A phenylalanine ringed by the binder's hydrophobic side chains is the most distinctive residue of this site on a methyltransferase from Gammaproteobacteria. The binder is a 63-residue miniprotein. All structures and binding effects described here are computed, and would need to be confirmed by experiment.

Target sequence: MNASVNYHVKKPFTQAFEFDVDGIDGNLVSPELDTTGVNVCDLRESQTNTVFEVHGITFLEKLNAVAYPFTAEQEQVYNKEIQTLLSTHVSAKDVLVFDHTIRIDDESASRRPARNVHNDYSEKGIQQRLIDLVGEQKAAEYNKGHFGFVNIWRPVEDTIMSSPLGFICPDSMNDEDWMTIALKYPDRQGEILGVAANRQHRWFYKSKMQVDEAIIFNIYDNKGLPYLAHSALDMKEKGAADNIVRKSIESRMLVKY

Starting binder: RTYRFSDLTPEMLDVVLDYAQDLSAERAREGLQGKAQPYSLEFEDEEGNRRTVEFVFRPRRDR

A model of the two together, with the target as the first chain:
Amino acid sequence: MNASVNYHVKKPFTQAFEFDVDGIDGNLVSPELDTTGVNVCDLRESQTNTVFEVHGITFLEKLNAVAYPFTAEQEQVYNKEIQTLLSTHVSAKDVLVFDHTIRIDDESASRRPARNVHNDYSEKGIQQRLIDLVGEQKAAEYNKGHFGFVNIWRPVEDTIMSSPLGFICPDSMNDEDWMTIALKYPDRQGEILGVAANRQHRWFYKSKMQVDEAIIFNIYDNKGLPYLAHSALDMKEKGAADNIVRKSIESRMLVKY
Amino acid sequence: RTYRFSDLTPEMLDVVLDYAQDLSAERAREGLQGKAQPYSLEFEDEEGNRRTVEFVFRPRRDR
Repeated sequence: MNASVNYHVKKPFTQAFEFDVDGIDGNLVSPELDTTGVNVCDLRESQTNTVFEVHGITFLEKLNAVAYPFTAEQEQVYNKEIQTLLSTHVSAKDVLVFDHTIRIDDESASRRPARNVHNDYSEKGIQQRLIDLVGEQKAAEYNKGHFGFVNIWRPVEDTIMSSPLGFICPDSMNDEDWMTIALKYPDRQGEILGVAANRQHRWFYKSKMQVDEAIIFNIYDNKGLPYLAHSALDMKEKGAADNIVRKSIESRMLVKY
Repeated sequence: RTYRFSDLTPEMLDVVLDYAQDLSAERAREGLQGKAQPYSLEFEDEEGNRRTVEFVFRPRRDR
């Protein structure tokens, strides 16, 4: 299967998303991207299984669908389900859900599929997020044990027929493929990880994911489990209908093992 | 109503950043990264109010 992704471009300097460039309110600069064609392996067709403890990713099926619209009451119900899912499928002992993002592939949506090849946090960003979530004292306790940042991604309402989430096999990444992308807000800074193009990258996804399915994948693990660069893939499945809007929910968790 | 970046909370700026990341990918696909262009984002804030922010994507000067 062929798809397009947007790799970040390495420069001899750190690129950034930067607000108020040159002190001019409302001016924004983004890092340079390179739109690249990639071959993507469909794990549904190959009938390949992954194991979270080995590959940093696992695919679930036969789940209850996530309610839509996603209300505060339904969020509380789903947070409890996530705790059960992670306890059952990745042996989590403690789960803190800290974000839900609904992404809709429609021009009117403010949150659309993320199409840059990235990982959510740099290692510096991980420590700051951990402290923000649990405080400095408890963050020190987490750092002495085994913890990770884990995402769950799943379809909402309809089968995913376009813009599916794709991943780079961790064993096809070189350390130098990762690059820091700075986030320069008017009064603060942050960073994320982007990924530079490498012809050796092996991309995969699972086709036509249904509302009873989900992906659990690592963003970070302090004891060396793999974590995955990812992107929404610019592609359509055969038989995609115009009246089906690609809609997903991505949830972010701090996990203690 | 229409806002400038300086009028936005940190949380609203995060929404703008997420939109800007998606938009930058579209600009790359369309060959527009080297051009200055205005954009308008409509979004719903934490209180449920519809907000608009206008901004300009610019090419990086240090290239």

The phenylalanine is target F19, which the starting binder meets with F5, L13, V16 and L17. The binder's first helix runs past target F17 and a basic patch formed by R103, R111, R112 and R115, while its second strand pairs with the target backbone at G26 and L28. Each mutant is made from, and compared with, the best design so far, called the template.

## Mutant D62Q

D62Q gives a large predicted loss. Binder D62 lies in the C-terminal loop and rests against target F13. With glutamine there, the binder has no reliably modelled position on the target, so new contacts cannot be assigned. The substitution removes a negative charge and lengthens the side chain, but the one peripheral contact does not explain so large an effect. The starting design remains the template.

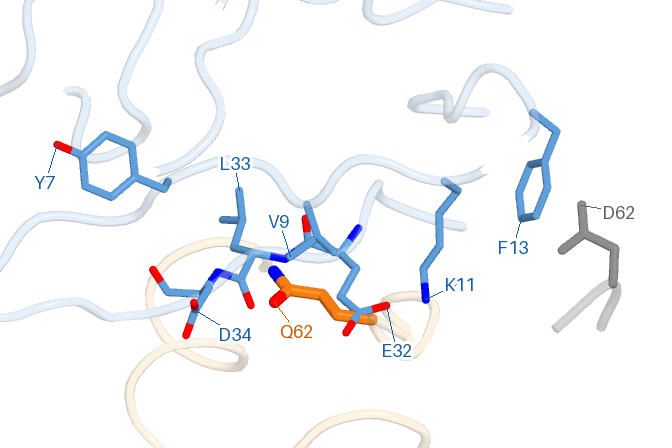
D62Q, with the mutant laid onto the earlier design's pose, showing the old side chain in gray, the new one in orange and target residues, including K11, F13 and E32, in blue. Only one of the repeated predictions is pictured each time, with dashes for its possible hydrogen bonds; a bond that most other predictions lack is treated as absent in the text.

## Mutant Q21M

Q21M is predicted to be helpful. This position in the first helix lies against target F17 both before and after the substitution. Methionine replaces a polar amide with a flexible, nonpolar thioether, which is probably a better partner for an aromatic ring. Elsewhere, binder D22 gains a salt bridge to target R115, and binder R58 and R60 form backbone hydrogen bonds with target S30, although a few other contacts lapse. The mutant becomes the template.

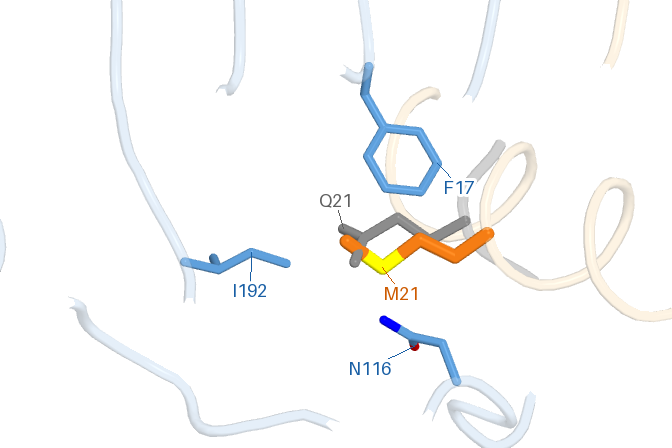
Q21M beside target F17, N116 and I192.

## Mutant F5Y

A predicted loss follows from F5Y. In the N-terminal loop, binder F5 nestles among target F19, D20, G26 and L28, and its backbone hydrogen-bonds to target D25. Tyrosine keeps F19 and reaches target P186, but gives up the rest. The added hydroxyl appears to be poorly accommodated, displacing the ring from its niche. F5 is retained.

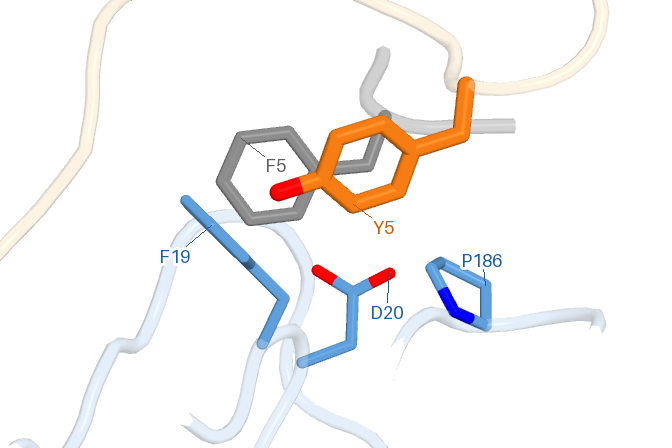
F5Y, with the old binder laid onto the new pose, near target F19, D20 and P186.

## Mutant E42Q

E42Q is predicted to be harmless, with no clear gain either. Binder E42, in the first strand, only grazes target S110, and glutamine makes no consistent contact with the target. A charge so far out on the margin seems to matter little. The template is unchanged.

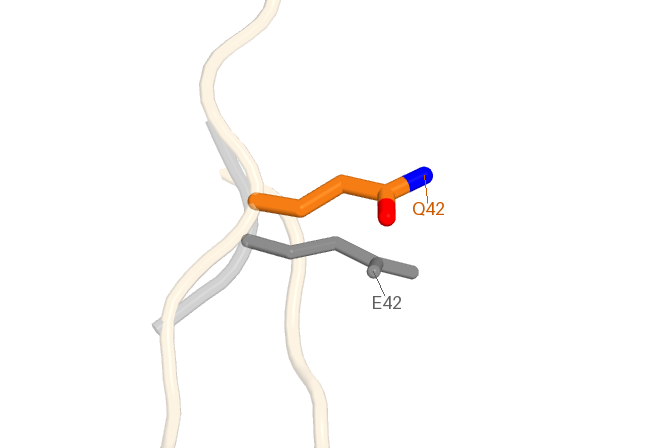
E42Q, with no target residue close enough to be drawn.

## Mutant Y19F

The prediction for Y19F is essentially neutral. Tyrosine and phenylalanine at this position in the binder's first helix both just brush target S110 and R112. The hydroxyl has no evident partner on the target, which may be why removing it costs nothing. The substitution is not adopted.

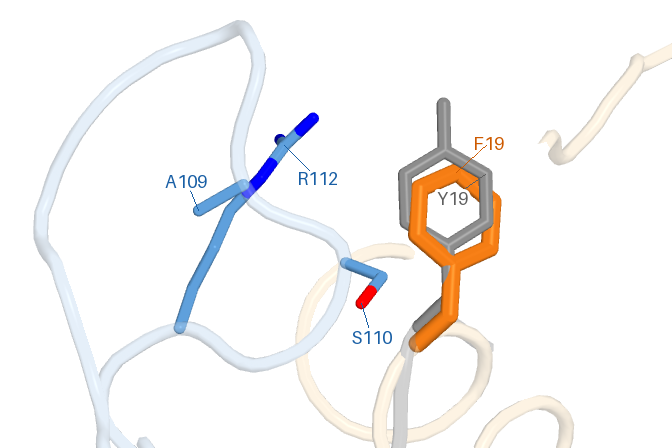
Y19F near target A109, S110 and R112.

## Mutant A25V

With A25V, predicted binding stays about level. Binder A25 faces target N6 and R115 from the first helix, and valine keeps both while extending to target L33. Binder E26 gains a salt bridge to target R115, but binder Q33 loses its hydrogen bond to the L33 backbone, and the backbone bonds to target S30 disappear. There seems to be room for a small branched side chain without any net reward. A25 stays.

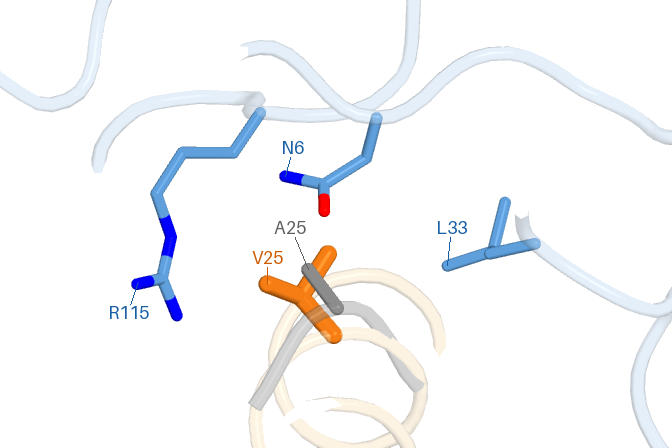
A25V among target N6, L33 and R115.

## Mutant V15L+R29E

V15L+R29E produces a predicted gain. Both positions are in the first helix. Binder V15 hardly reaches target S110 and R111, whereas the longer leucine lies against R111. Binder R29 contacts target T35 and forms a salt bridge with target D234. Glutamate exchanges these for a hydrogen bond to target N6 and a salt bridge to target R115, at the price of sitting near the like charge of D234.

An additional acid plausibly suits this arginine-rich surface, and leucine can cover the aliphatic part of an arginine side chain. Neither substitution is tested alone, so the gain belongs to the pair. Both enter the template.

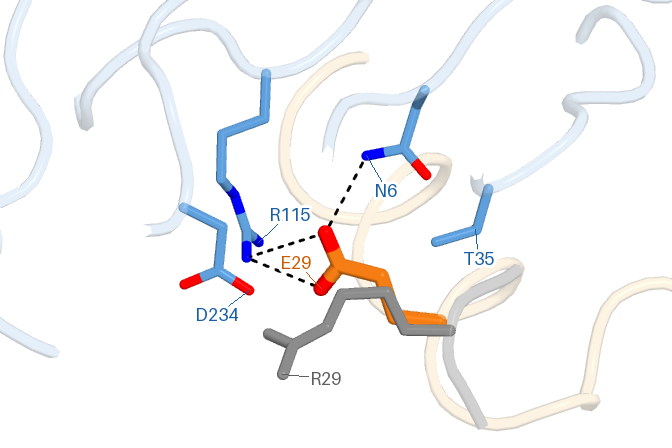
R29E among target N6, T35, R115 and D234.

## Mutant A25H+R60Y

A25H+R60Y is predicted to be very harmful. In the helix, binder A25 rests on target R115, whereas histidine instead contacts and hydrogen-bonds to target N6. In the C-terminal loop, binder R60 lies on target V29 and hydrogen-bonds to the backbone of target A16 and S30. Tyrosine abandons these for packing and hydrogen bonds with target K11 and E32.

Further away, the salt bridge from binder D14 to target R188 breaks, and binder A28 leaves target L33. The new rings may unsettle the binder's seating, although their effects cannot be separated. Neither is kept.

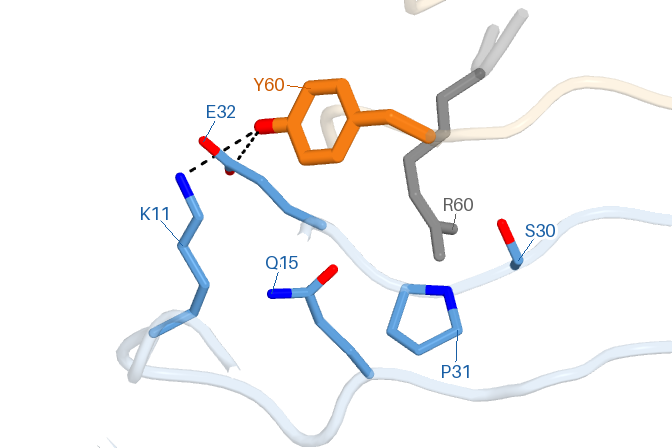
R60Y, with the old binder laid onto the new pose, near target K11, Q15, S30, P31 and E32.

## Mutant L17A

For L17A, the result is a predicted loss. Binder L17 projects from the first helix into a hydrophobic patch made of target F17, F19 and L183. Alanine touches target F19 and Y185, but no longer reaches F17 or L183. A methyl group probably leaves this patch underfilled, and new contacts from binder R60 to target S30, P31 and E32 do not make up for it. L17 remains in the template.

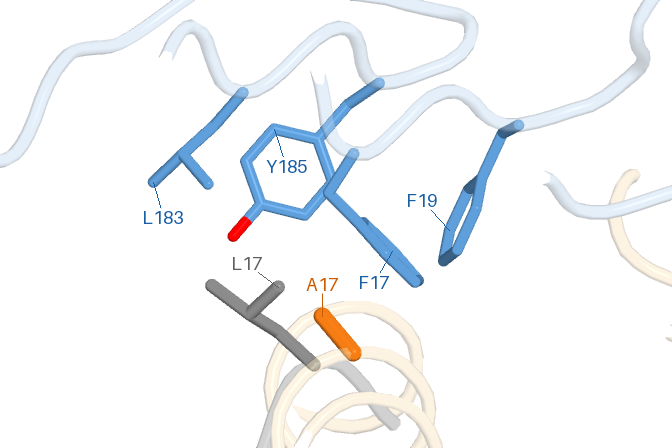
L17A beside target F17, F19, L183 and Y185.

## Mutant F57Y

F57Y brings neither a predicted gain nor a loss. Binder F57, on the second strand, lies against target L28 and S30. Tyrosine preserves both contacts and adds a hydrogen bond to S30. That bond may do no more than repay the cost of taking the hydroxyl out of water. The template stays as it is.

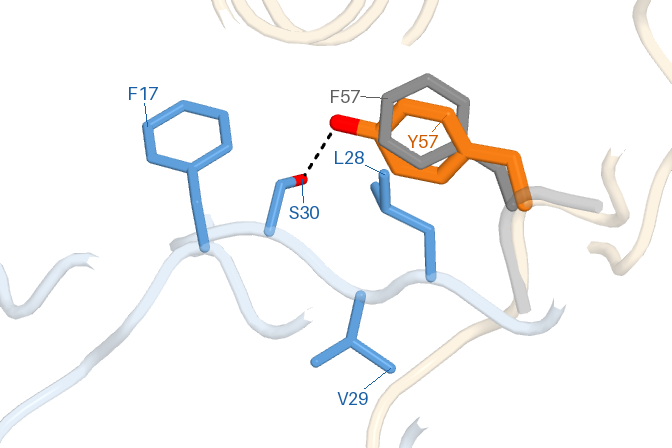
F57Y near target F17, L28, V29 and S30.

## Mutant A20W+E29T

A20W+E29T leads to a large predicted loss. Binder A20, in the first helix, touches target F17. Tryptophan spreads across target F17, E18, F19 and L28 and hydrogen-bonds to target S30. At binder position 29, threonine forfeits the glutamate's links to target N6 and R115, leaving a backbone hydrogen bond to target T35.

Binder F57 also loses contact with S30. Crowding by the indole, removal of the salt bridge, or both could be responsible; a longer list of contacts need not mean a better fit. Both substitutions are discarded.

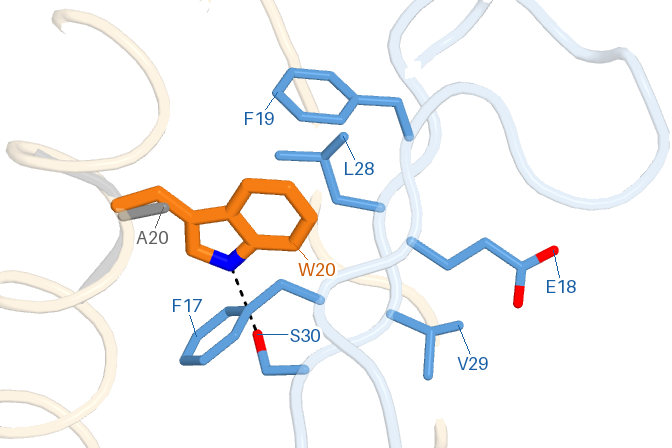
A20W against target F17, E18, F19, L28, V29 and S30.

## Mutant L15N

L15N is predicted to be harmless but offers no advantage. Binder L15 lies along target R111, and asparagine hydrogen-bonds to the same arginine instead. This helix position apparently accepts either a nonpolar or a polar way of engaging R111. Leucine is carried forward.

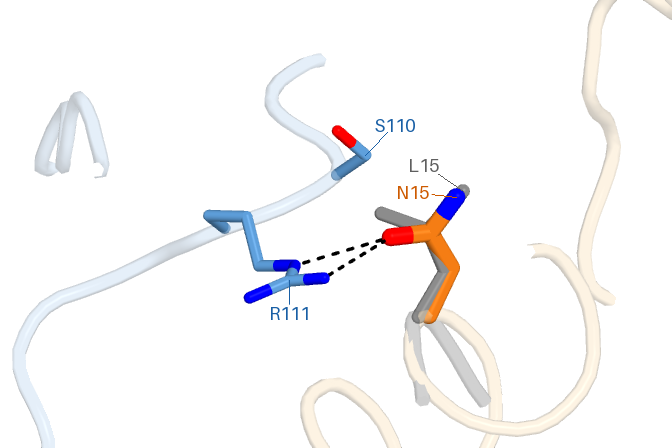
L15N next to target S110 and R111.

## Mutant F5L

F5L is predicted to be harmful. In the current template, binder F5 contacts target F19, D20 and G26, whereas leucine reaches only F19. Nearby, binder L13 loses target F19 and P186, suggesting that the ring helps to organize the surrounding hydrophobic cluster. Since tyrosine also gives a predicted loss, the niche seems to favor a flat ring without a polar tip. F5 is again retained.

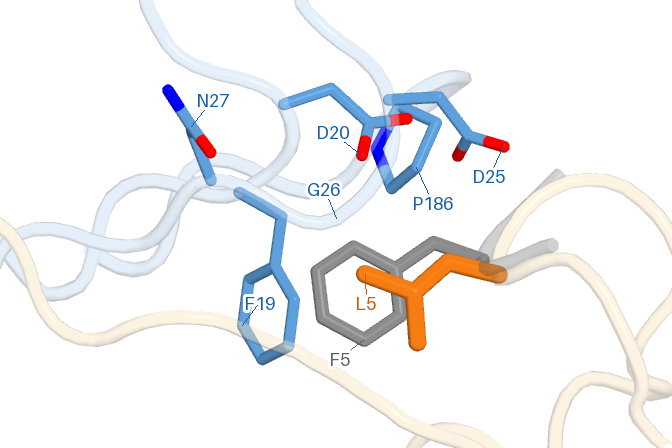
F5L near target F19, D20, D25, G26, N27 and P186.

## Mutant F55Y

The outcome of F55Y is a predicted loss. Binder F55, on the second strand, covers target G26 and L28. Tyrosine shifts to target D25 and G26, losing L28 and making no hydrogen bond to the target. Binder L17 also parts from target F19, and the salt bridge between binder D14 and target R188 is lost. The hydroxyl may draw the ring away from its nonpolar partner. The template keeps F55.

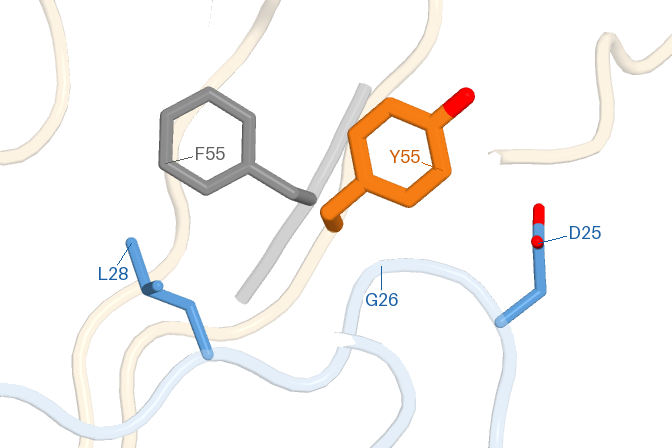
F55Y beside target D25, G26 and L28.

## Mutant F57L

F57L yields a predicted gain. Binder F57 contacts target L28 and S30, while leucine contacts L28 and V29. The adjacent binder R58 gains a hydrogen bond to target N27, although it leaves target V21, and binder L17 leaves target F19. Given that tyrosine is neutral here, a smaller aliphatic side chain may let the paired strands settle together better than either ring does. The mutant becomes the template.

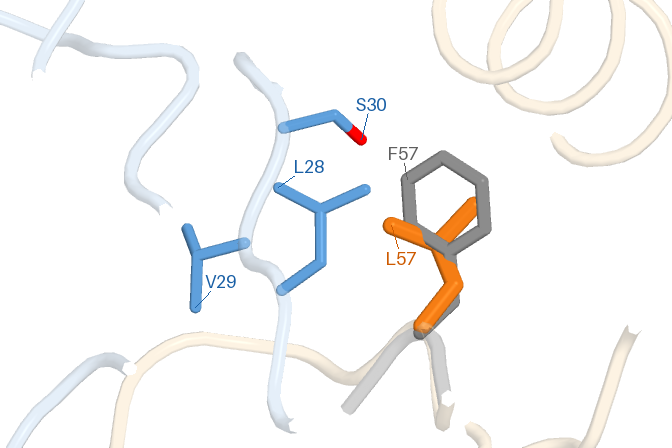
F57L beside target L28, V29 and S30.

## The final design

The best design carries V15L+Q21M+R29E+F57L. It shows a large predicted gain over the starting binder, and its interface is modelled with confidence.

Final binder: RTYRFSDLTPEMLDLVLDYAMDLSAERAEEGLQGKAQPYSLEFEDEEGNRRTVEFVLRPRRDR

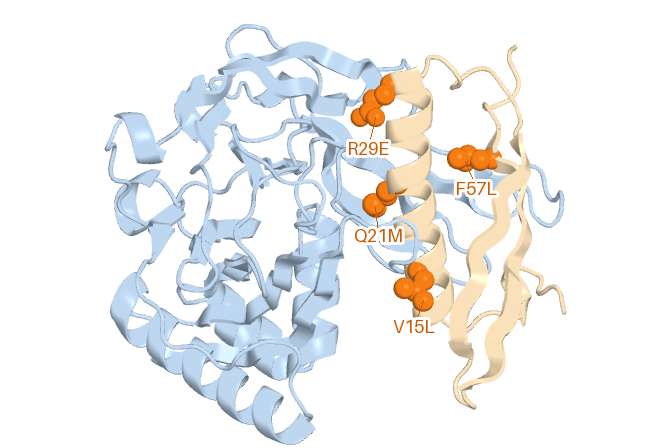
The whole final complex, with the target in pale blue, the binder in pale orange and the side chains that differ from the start as orange spheres.

## What the target wants

The predictions favor a closely fitted nonpolar core over target F17, F19, L28 and L183. On the binder, this means phenylalanine at 5 and 55, leucine at 17 and 57, and methionine at 21, supported by L13 and V16. Beside this core, binder V56 and R58 pair with the target backbone at G26 and L28.

Around the core, the favored design matches the target's charges. Binder D14 meets target R188, binder D18 meets target R103 and R111, and binder D22 and E29 share target R115. Binder R58, R60 and R61 answer the acidic target residues D22 and E18. Binder positions 15, 19 and 42 tolerate the substitutions tried, and position 25 accepts alanine or valine.

The predictions disfavor tyrosine at binder positions 5 and 55, smaller side chains at 5 and 17, and, for unclear reasons, glutamine in place of D62. They also argue strongly against A25H+R60Y and A20W+E29T, each of which combines added ring bulk with the removal of a charged contact.